Editing a minibinder against lipoprotein LppJ

The target is LppJ from Mycobacterium: MSNPISPQRARAQVLDAARGIVSTLHAHVTEATFSYESCDDQGAPPFRGVAKVAFWLPGVPHHHPADAHAVIEALVAGGWSTDSDFKSHAPTLRKDNVNVILTVAPSPPVGVELNSHARVDVNGECRDSSDHRTDGAIVPVDISSEFRQP

The starting binder has 86 residues: GYVRTRYLDLDELERFFDRLERRLVLVDESDYYYYDDDYGYYYRYVFVDDDTRDYIVLRVYEDDDGDDDIYRVRIYLNSPALLYLV

Predicted starting complex, target first:
Amino acid sequence: MSNPISPQRARAQVLDAARGIVSTLHAHVTEATFSYESCDDQGAPPFRGVAKVAFWLPGVPHHHPADAHAVIEALVAGGWSTDSDFKSHAPTLRKDNVNVILTVAPSPPVGVELNSHARVDVNGECRDSSDHRTDGAIVPVDISSEFRQP
Amino acid sequence: GYVRTRYLDLDELERFFDRLERRLVLVDESDYYYYDDDYGYYYRYVFVDDDTRDYIVLRVYEDDDGDDDIYRVRIYLNSPALLYLV
Repeated sequence: MSNPISPQRARAQVLDAARGIVSTLHAHVTEATFSYESCDDQGAPPFRGVAKVAFWLPGVPHHHPADAHAVIEALVAGGWSTDSDFKSHAPTLRKDNVNVILTVAPSPPVGVELNSHARVDVNGECRDSSDHRTDGAIVPVDISSEFRQP
Repeated sequence: GYVRTRYLDLDELERFFDRLERRLVLVDESDYYYYDDDYGYYYRYVFVDDDTRDYIVLRVYEDDDGDDDIYRVRIYLNSPALLYLV
């Protein structure tokens, strides 16, 4: 593990990245959560911050899917790289050792609206050595208010 | 904490989730596979007892390559009170 960072720094890392994504895409956030997640499959330290942000894209009707390639191109123009260390069946991007998994909603049935166009799972570095198994911080908290406009 | 490993087929996995959902609240889940260098692709779930705040974290790994529909389930519990569920 690289030098440890505080839980507050681990949180800030992913919230700052998520805010950058929202700003770059001009996204309208529908829901956002934050939690710490163990990087170990037995729940032990170290932990990373994780922000999960669902959103609408401007100019796309709520019954119409967004264009995943357009979203990726916008993020690349915003400084994200498609050369991510994370492996996923969904597209992944990387910037400043933050890894993002992008999920774009599929076409809905006729007459049905989506819940959001897309979601980003923003994963921070595994550098929080605090033991979040004992403080309950692995349970997601709603941070939608930090992204919604008045 | 407590760690368990189970090997479940799809029907057993569905019954396991049904059992957890009857007692606990699902508060977090991954929509797509993540990857673990040691064990491969997985989904992650967090269940919480609303009354006690005890919790279970699951990593559900894809089955062994191409052979059968068995899932490796890695289970972390912070409390012995939930052991009867796993």

The site on the target combines strands, which carry Glu37, Lys52, Ile101 and Asn123, with several loops. These include an acidic stretch at Asp40 and Asp41, a run from Phe86 to Ala90, and a hydrophobic patch from Ile138 to Pro140.

All structures and binding outcomes here are computed predictions, not measurements. Each step edits the best design so far, beginning with the starting binder, which has no reliable placement on the target.

1. Would the D28L, Y55F variant be expected to bind less well than the starting design? Prediction: Yes, less well. The binder loses a negative charge on strand 2 and a hydroxyl on strand 5, making both spots more hydrophobic. Neither version settles on the target, so contacts cannot explain the decline. Both edits are dropped.

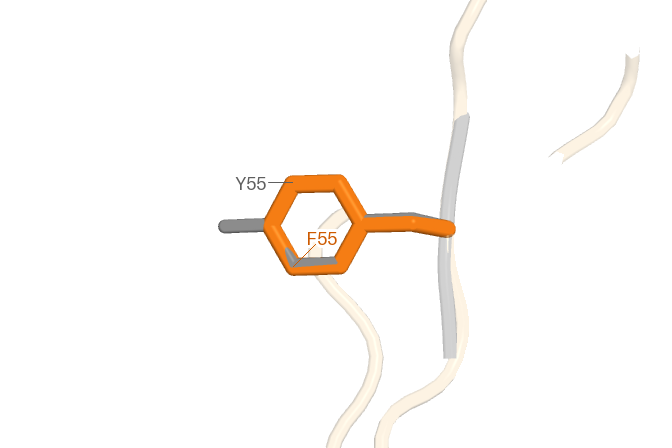
Y55F, with the old side chain gray and the new one orange; target residues, blue in other close-ups, are too distant to be drawn. The close-ups each come from a single predicted structure, whose polar contacts are dashed; the text follows the consensus of the predictions, so the two can differ.

2. True or false: D28I is predicted to bind less tightly than the starting design. Prediction: True, it binds less tightly. The placement remains uncertain. Because this strand 2 edit stands alone, it suggests that binder position 28 is better served by aspartate than by a branched hydrocarbon.

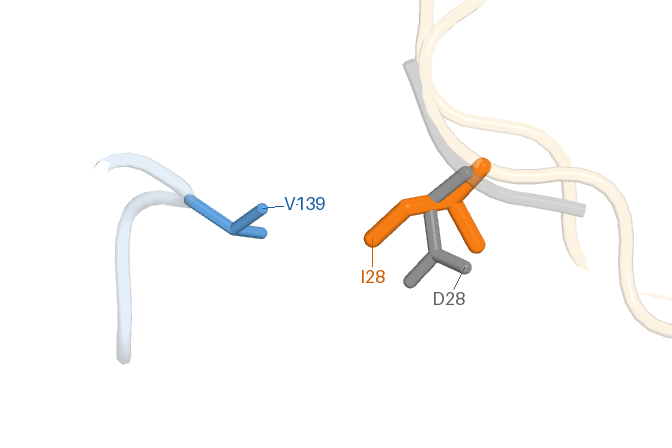
D28I, shown with target Val139.

3. Does the Y34E, Y35F, R44N, R59E variant bind more tightly in the model than the starting design? Prediction: No, binding is weaker. These edits on strands 3 to 5 remove two positive charges and add two negative ones. That might suit a site with an acidic loop poorly, but there is no dependable structure to confirm it.

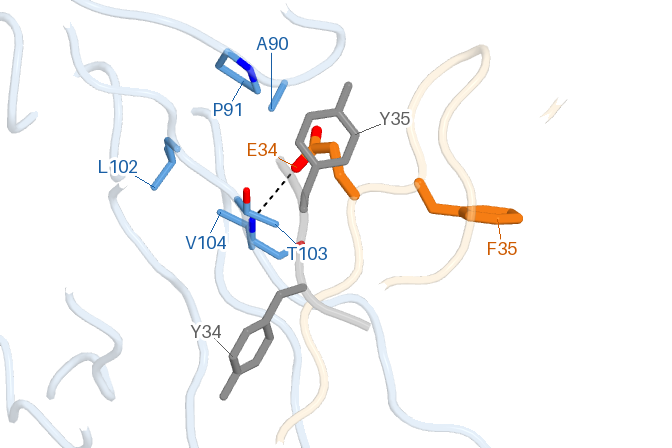
Y34E and Y35F, with target Ala90, Pro91 and Leu102 to Val104.

4. Would V27L with N78F be expected to bind less well than the starting design? Prediction: Yes, less well. A strand 2 side chain grows, and a polar loop residue becomes aromatic. The binder still has no clear position, leaving the cause open.

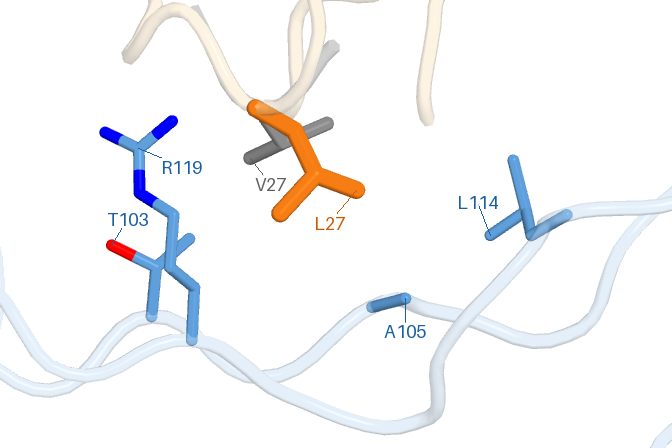
V27L, with target Thr103, Ala105, Leu114 and Arg119.

5. True or false: D11E with V46I is predicted to bind less tightly than the starting design. Prediction: True. Each edit adds just one carbon, in helix 1 and strand 4 respectively. No trustworthy contacts show why such conservative changes fare worse.

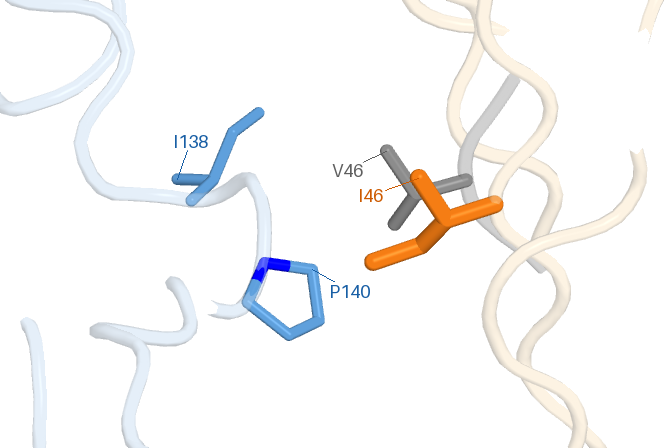
V46I, with target Ile138 and Pro140.

6. Does D31Q with R74H give tighter predicted binding than the starting design? Prediction: No, binding is essentially unchanged. A loop acid becomes an amide, and a strand 6 arginine becomes a shorter, mostly neutral histidine. The placement stays unresolved, and the starting design is retained.

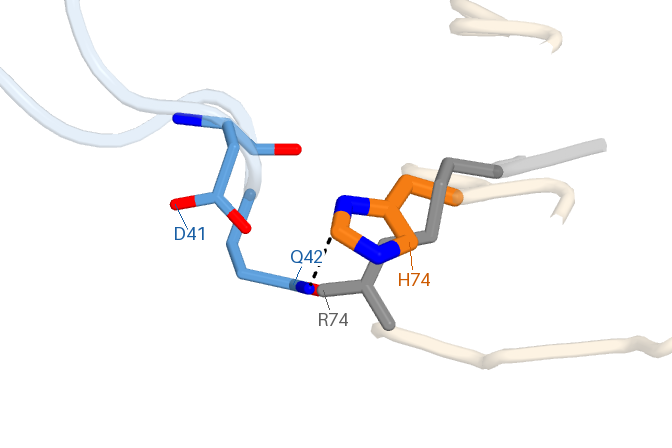
R74H, with target Asp41 and Gln42.

7. Would V27L alone be expected to bind less well than the starting design? Prediction: Yes, less well. This strand 2 edit from step 4 is therefore unfavorable even without N78F. Valine's branched shape generally suits strands better than leucine does, a possible reason in the absence of reliable contacts.

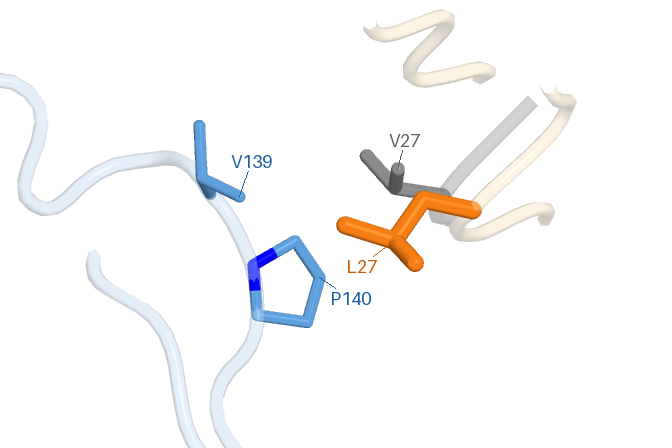
V27L, with target Val139 and Pro140.

8. True or false: the Y35F, Y41N, Y42H, R44G variant is predicted to bind less tightly than the starting design. Prediction: True. Strands 3 and 4 lose three tyrosines and an arginine. Glycine may loosen the sheet, but the complex is poorly defined and no edit can be singled out. The starting design stays.

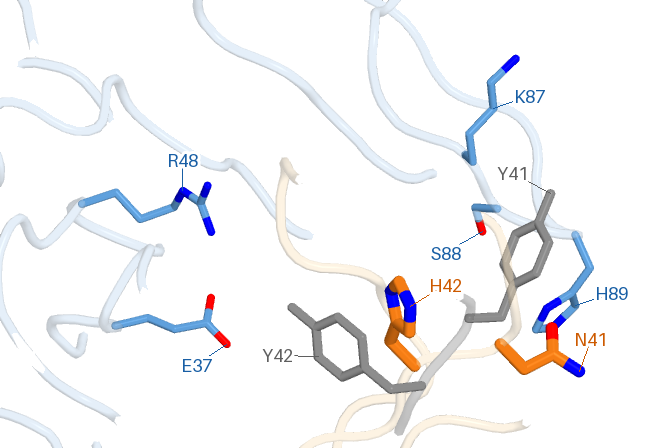
Y41N and Y42H, with target Glu37, Arg48 and Lys87 to His89.

9. Does Y76V give tighter predicted binding than the starting design? Prediction: Yes, far tighter. The binder now takes a definite position, with its Val76, on strand 6, resting against target Gln42. The bulky tyrosine may have hindered this approach, though its own contacts are unknown. Y76V is carried forward.

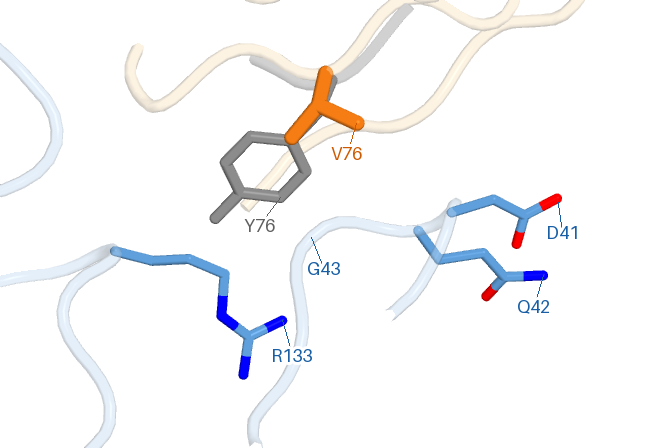
Y76V, with target Asp41, Gln42, Gly43 and Arg133.

10. Would the Y33F, Y41A, Y43L, R72Q variant be expected to bind less well than the best design so far? Prediction: Yes, far less well. Beforehand, binder Tyr33 on strand 3 lies against target Phe86, Ile101 and Asn123, and binder Tyr41 on strand 4 meets target Lys87. Binder Tyr43 and Arg72 make no lasting contact. The variant loses its defined placement and is discarded. Losing the hydroxyl at 33 or the ring at 41 could be responsible, but neither change is isolated.

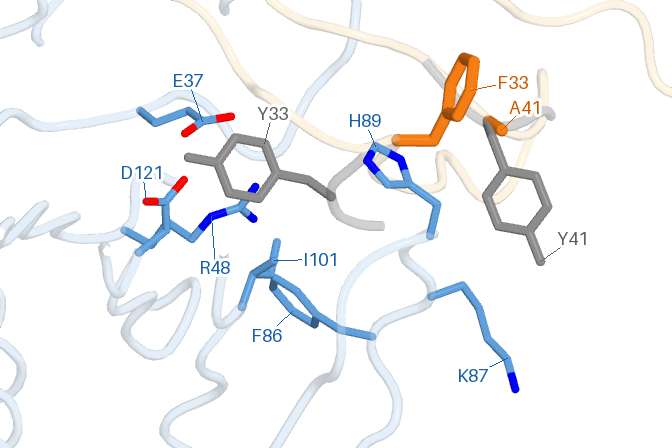
Y33F and Y41A, with target residues including Glu37, Phe86, Lys87 and Ile101.

11. True or false: R44H is predicted to bind less tightly than the best design so far. Prediction: True. Binder Arg44, on strand 4, lies against target Glu37 and forms a salt bridge with it. Histidine keeps the touch but loses the bridge, and contacts shift around binder Tyr32 and Tyr33. Arginine's reach and positive charge probably suit this acid better, and it stays.

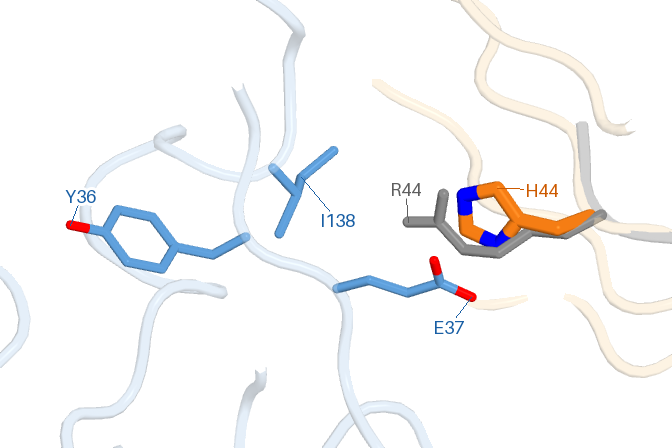
R44H, with target Tyr36, Glu37 and Ile138.

12. Does the V3L, E29P, Y32R, R74Y variant bind more tightly in the model than the best design so far? Prediction: No, binding is far weaker. Before the edits, binder Val3 grazes target Gln42, and the backbone of binder Glu29 hydrogen-bonds to target Lys52 and Arg119. Binder Tyr32 meets target His89, while binder Arg74 forms a salt bridge with target Asp41. Afterward no clear arrangement survives. Proline may distort strand 2, or the lost charge pair may matter; all four edits are dropped.

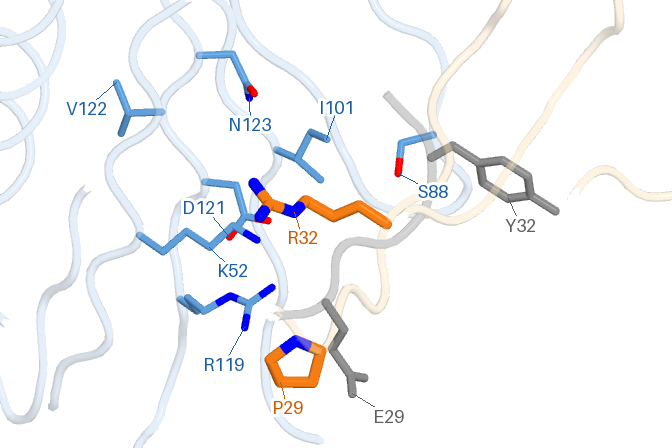
Y32R and E29P, with target residues including Lys52, Ser88, Ile101 and Arg119.

13. Would S30A with Y32Q be expected to bind less well than the best design so far? Prediction: Yes, far less well. Alanine removes the hydroxyl through which binder Ser30, on strand 2, hydrogen-bonds to target Lys52. Glutamine replaces the loop ring that leans on target His89. Either loss could explain why the binder can no longer be placed reliably, and neither edit is kept.

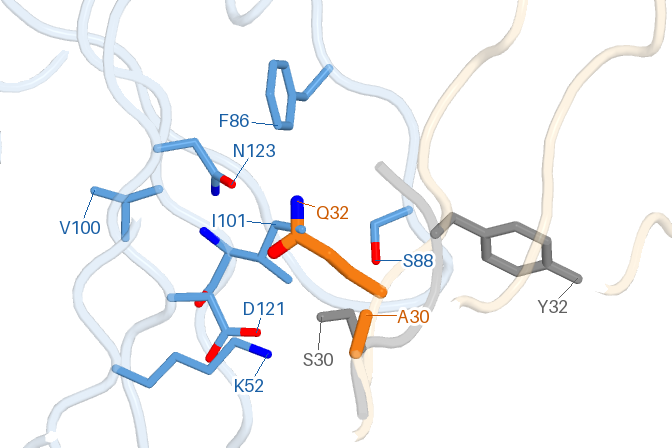
Y32Q and S30A, with target residues including Lys52, Phe86, Ser88 and Ile101.

14. True or false: the D31P, Y32D, Y34V, V76L variant is predicted to bind less tightly than the best design so far. Prediction: False, it binds more tightly. In the binder's loop, Asp31 only brushes target Thr103, whereas proline sits against target Ile101 and Asp121. Binder Asp32 keeps its predecessor's contact with target His89 and also reaches target Ala90, hydrogen-bonding to its backbone. Binder Val34 meets target Phe86 more fully than tyrosine does, and binder Leu76 still touches target Gln42. Meanwhile, binder Tyr33 trades target Phe86 and Ile101 for Ser88 and His89. A stiffer loop presenting a small hydrogen-bond acceptor may help, but the credit belongs to the set, and all four edits carry forward.

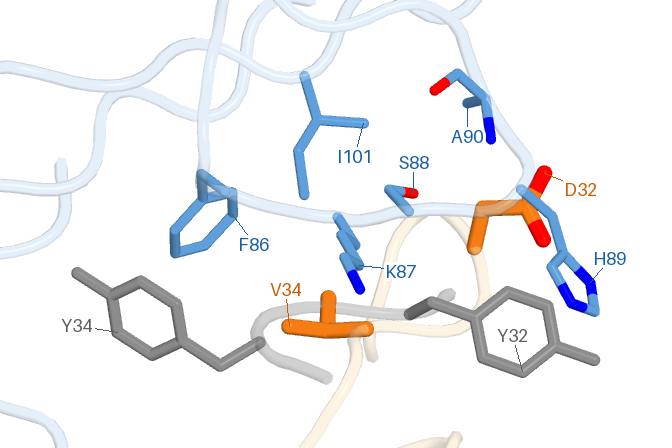
Y32D and Y34V, with target Phe86 to Ala90 and Ile101.

15. Does D36N with Y84P give tighter predicted binding than the best design so far? Prediction: Yes, it binds more tightly. Binder Asp36, on strand 3, sits near the like charge of target Asp41; neutral asparagine instead lightly touches target Asp85 and Lys87. Binder Arg59 gains a hydrogen bond to the backbone of target Asp40, although some contacts with target Phe86, His89 and Ala90 lapse. Position 84, in binder helix 2, has no consistent target contact either way. Relief of repulsion is a plausible reason, though not an isolated one. Both edits are kept.

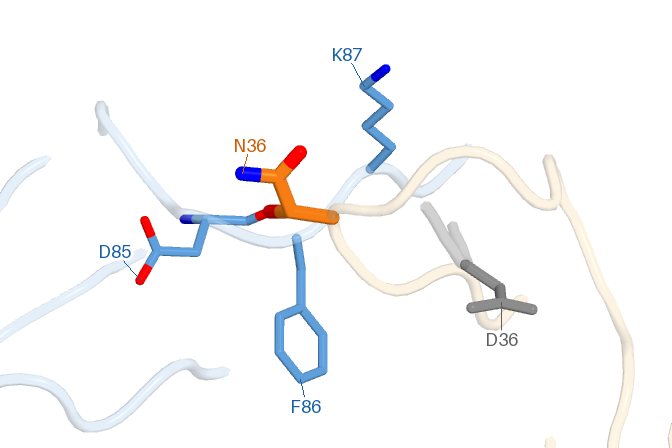
D36N, with target Asp85, Phe86 and Lys87.

16. Would R44Y with Y55D be expected to bind less well than the best design so far? Prediction: Yes, far less well. The first edit removes the charge paired with target Glu37. The second removes a strand 5 tyrosine that covers target Ile138 and Val139 and hydrogen-bonds to the backbone of target Arg133. The variant has no settled position and is dropped. Step 11 points to the lost salt bridge as one cause, and aspartate probably suits the hydrophobic patch poorly too.

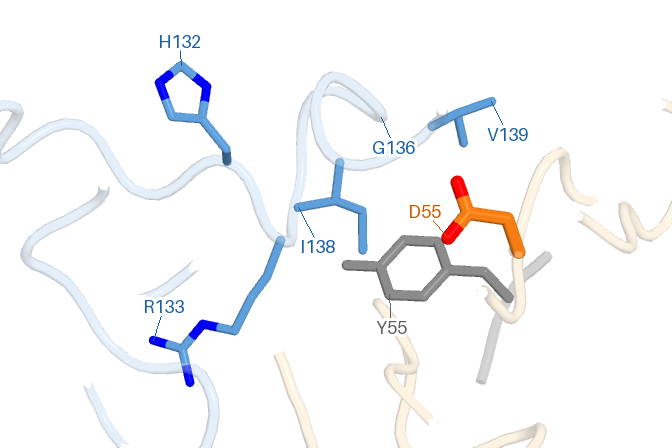
Y55D, with target His132, Arg133, Gly136, Ile138 and Val139.

17. True or false: Y41D is predicted to bind less tightly than the best design so far. Prediction: True. Binder Tyr41, on strand 4, spans target Lys87 and His89. Aspartate reaches only the lysine and forms no salt bridge with it. A new contact between binder Tyr35 and target Asp85 does not make up the difference. The broad ring seems more useful here than an opposite charge, and tyrosine stays.

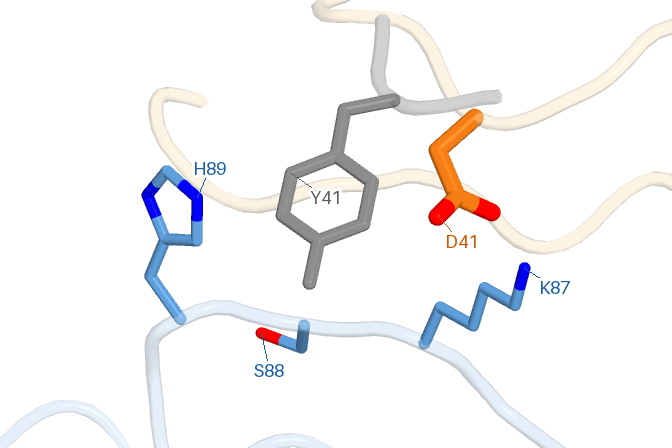
Y41D, with target Lys87, Ser88 and His89.

18. Does Y33R with V34Y give tighter predicted binding than the best design so far? Prediction: Yes, far tighter. At this stage binder Tyr33, on strand 3, hydrogen-bonds to target Glu37 and again touches target Phe86 and Ile101. Arginine forms a salt bridge with target Glu37, keeps the Phe86 contact and hydrogen-bonds to target Asn123, despite lying near positive target Arg48. Binder Tyr34, like the valine it replaces, rests on target Lys87 and pairs with its backbone. Binder Ser30 and Tyr35 gain hydrogen bonds to target Lys52 and the Asp41 backbone, respectively, while binder Val3 leaves target Gln42. The new charge pair is a likely contributor, although the edits are only tested together. Both are kept.

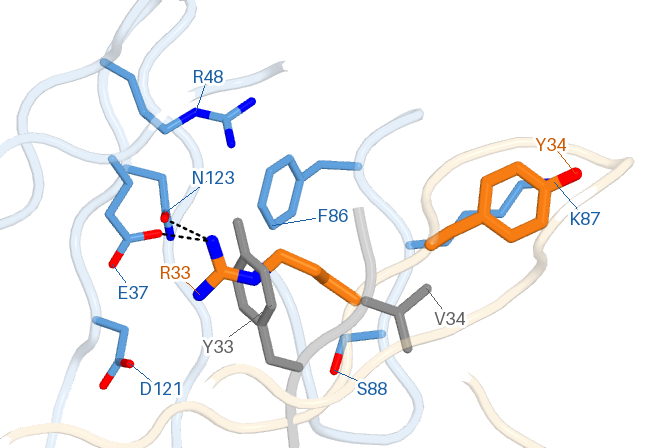
Y33R and V34Y, with target residues including Glu37, Arg48, Phe86, Lys87 and Asn123.

19. Would P31N with Y35W be expected to bind less well than the best design so far? Prediction: Yes, less well. In the loop, binder Asn31 still touches target Ile101 and adds a hydrogen bond to target Thr103, but loses proline's contact with target Asp121. On strand 3, tryptophan covers target Asp40 and Asp41 but lacks tyrosine's hydrogen bond to the latter's backbone. Binder Ser30 also loses its bond to target Lys52, and binder Tyr61 and Arg74 no longer pack against target Asp41. A looser loop or a bulkier ring may disturb the fit, and both edits are dropped.

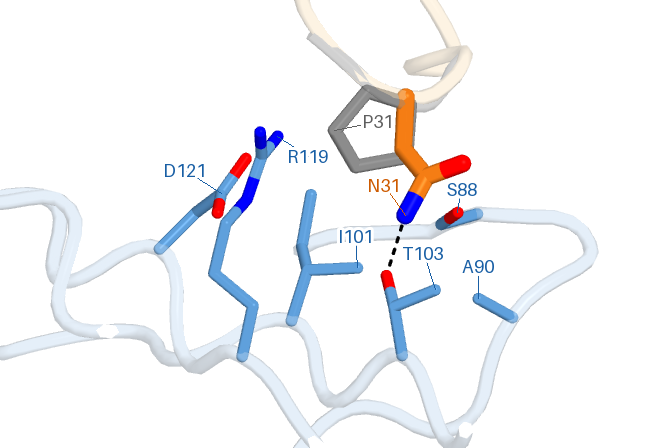
P31N, with target residues including Ile101, Thr103 and Asp121.

The best design overall comes from step 18 and is predicted to bind far better than the start. It carries D31P, Y32D, Y33R, D36N, Y76L and Y84P, with position 34 back at its original tyrosine.

Its sequence is: GYVRTRYLDLDELERFFDRLERRLVLVDESPDRYYNDDYGYYYRYVFVDDDTRDYIVLRVYEDDDGDDDIYRVRILLNSPALLPLV

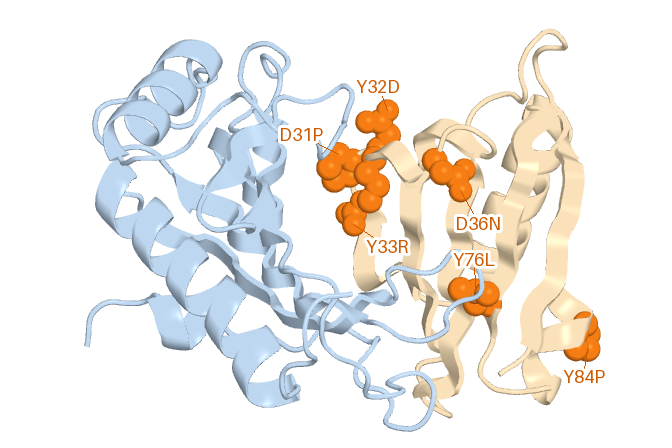
The final complex, with the target pale blue, the binder pale orange and side chains that differ from the start as orange spheres.

What does LppJ want from a binder? Around the target's acids, the predictions favor positive charge and hydrogen-bond donors. Binder Arg33 and Arg44 pair with target Glu37, while binder Tyr35, Arg59, Tyr61 and Arg74 gather around target Asp41. A neutral residue appears preferable at binder position 36, as does valine or leucine at 76, beside target Gln42.

Along the target's Phe86 to Ala90 loop and the neighboring strands, the favored binder offers proline at 31, a small polar acceptor at 32 and tyrosines at 34 and 41. Binder Asp28, Ser30 and the Glu29 backbone engage target Lys52, and binder Tyr55 covers target Ile138 and Val139. Several of these preferences rest on grouped edits or on modeled contacts alone.

Single edits give the clearest warnings: the predictions disfavor leucine at binder position 27, isoleucine at 28, aspartate at 41, histidine at 44 and tyrosine at 76. Grouped edits also suggest avoiding proline at 29, an acid at 55, and loss of the hydroxyls at 30 and 35.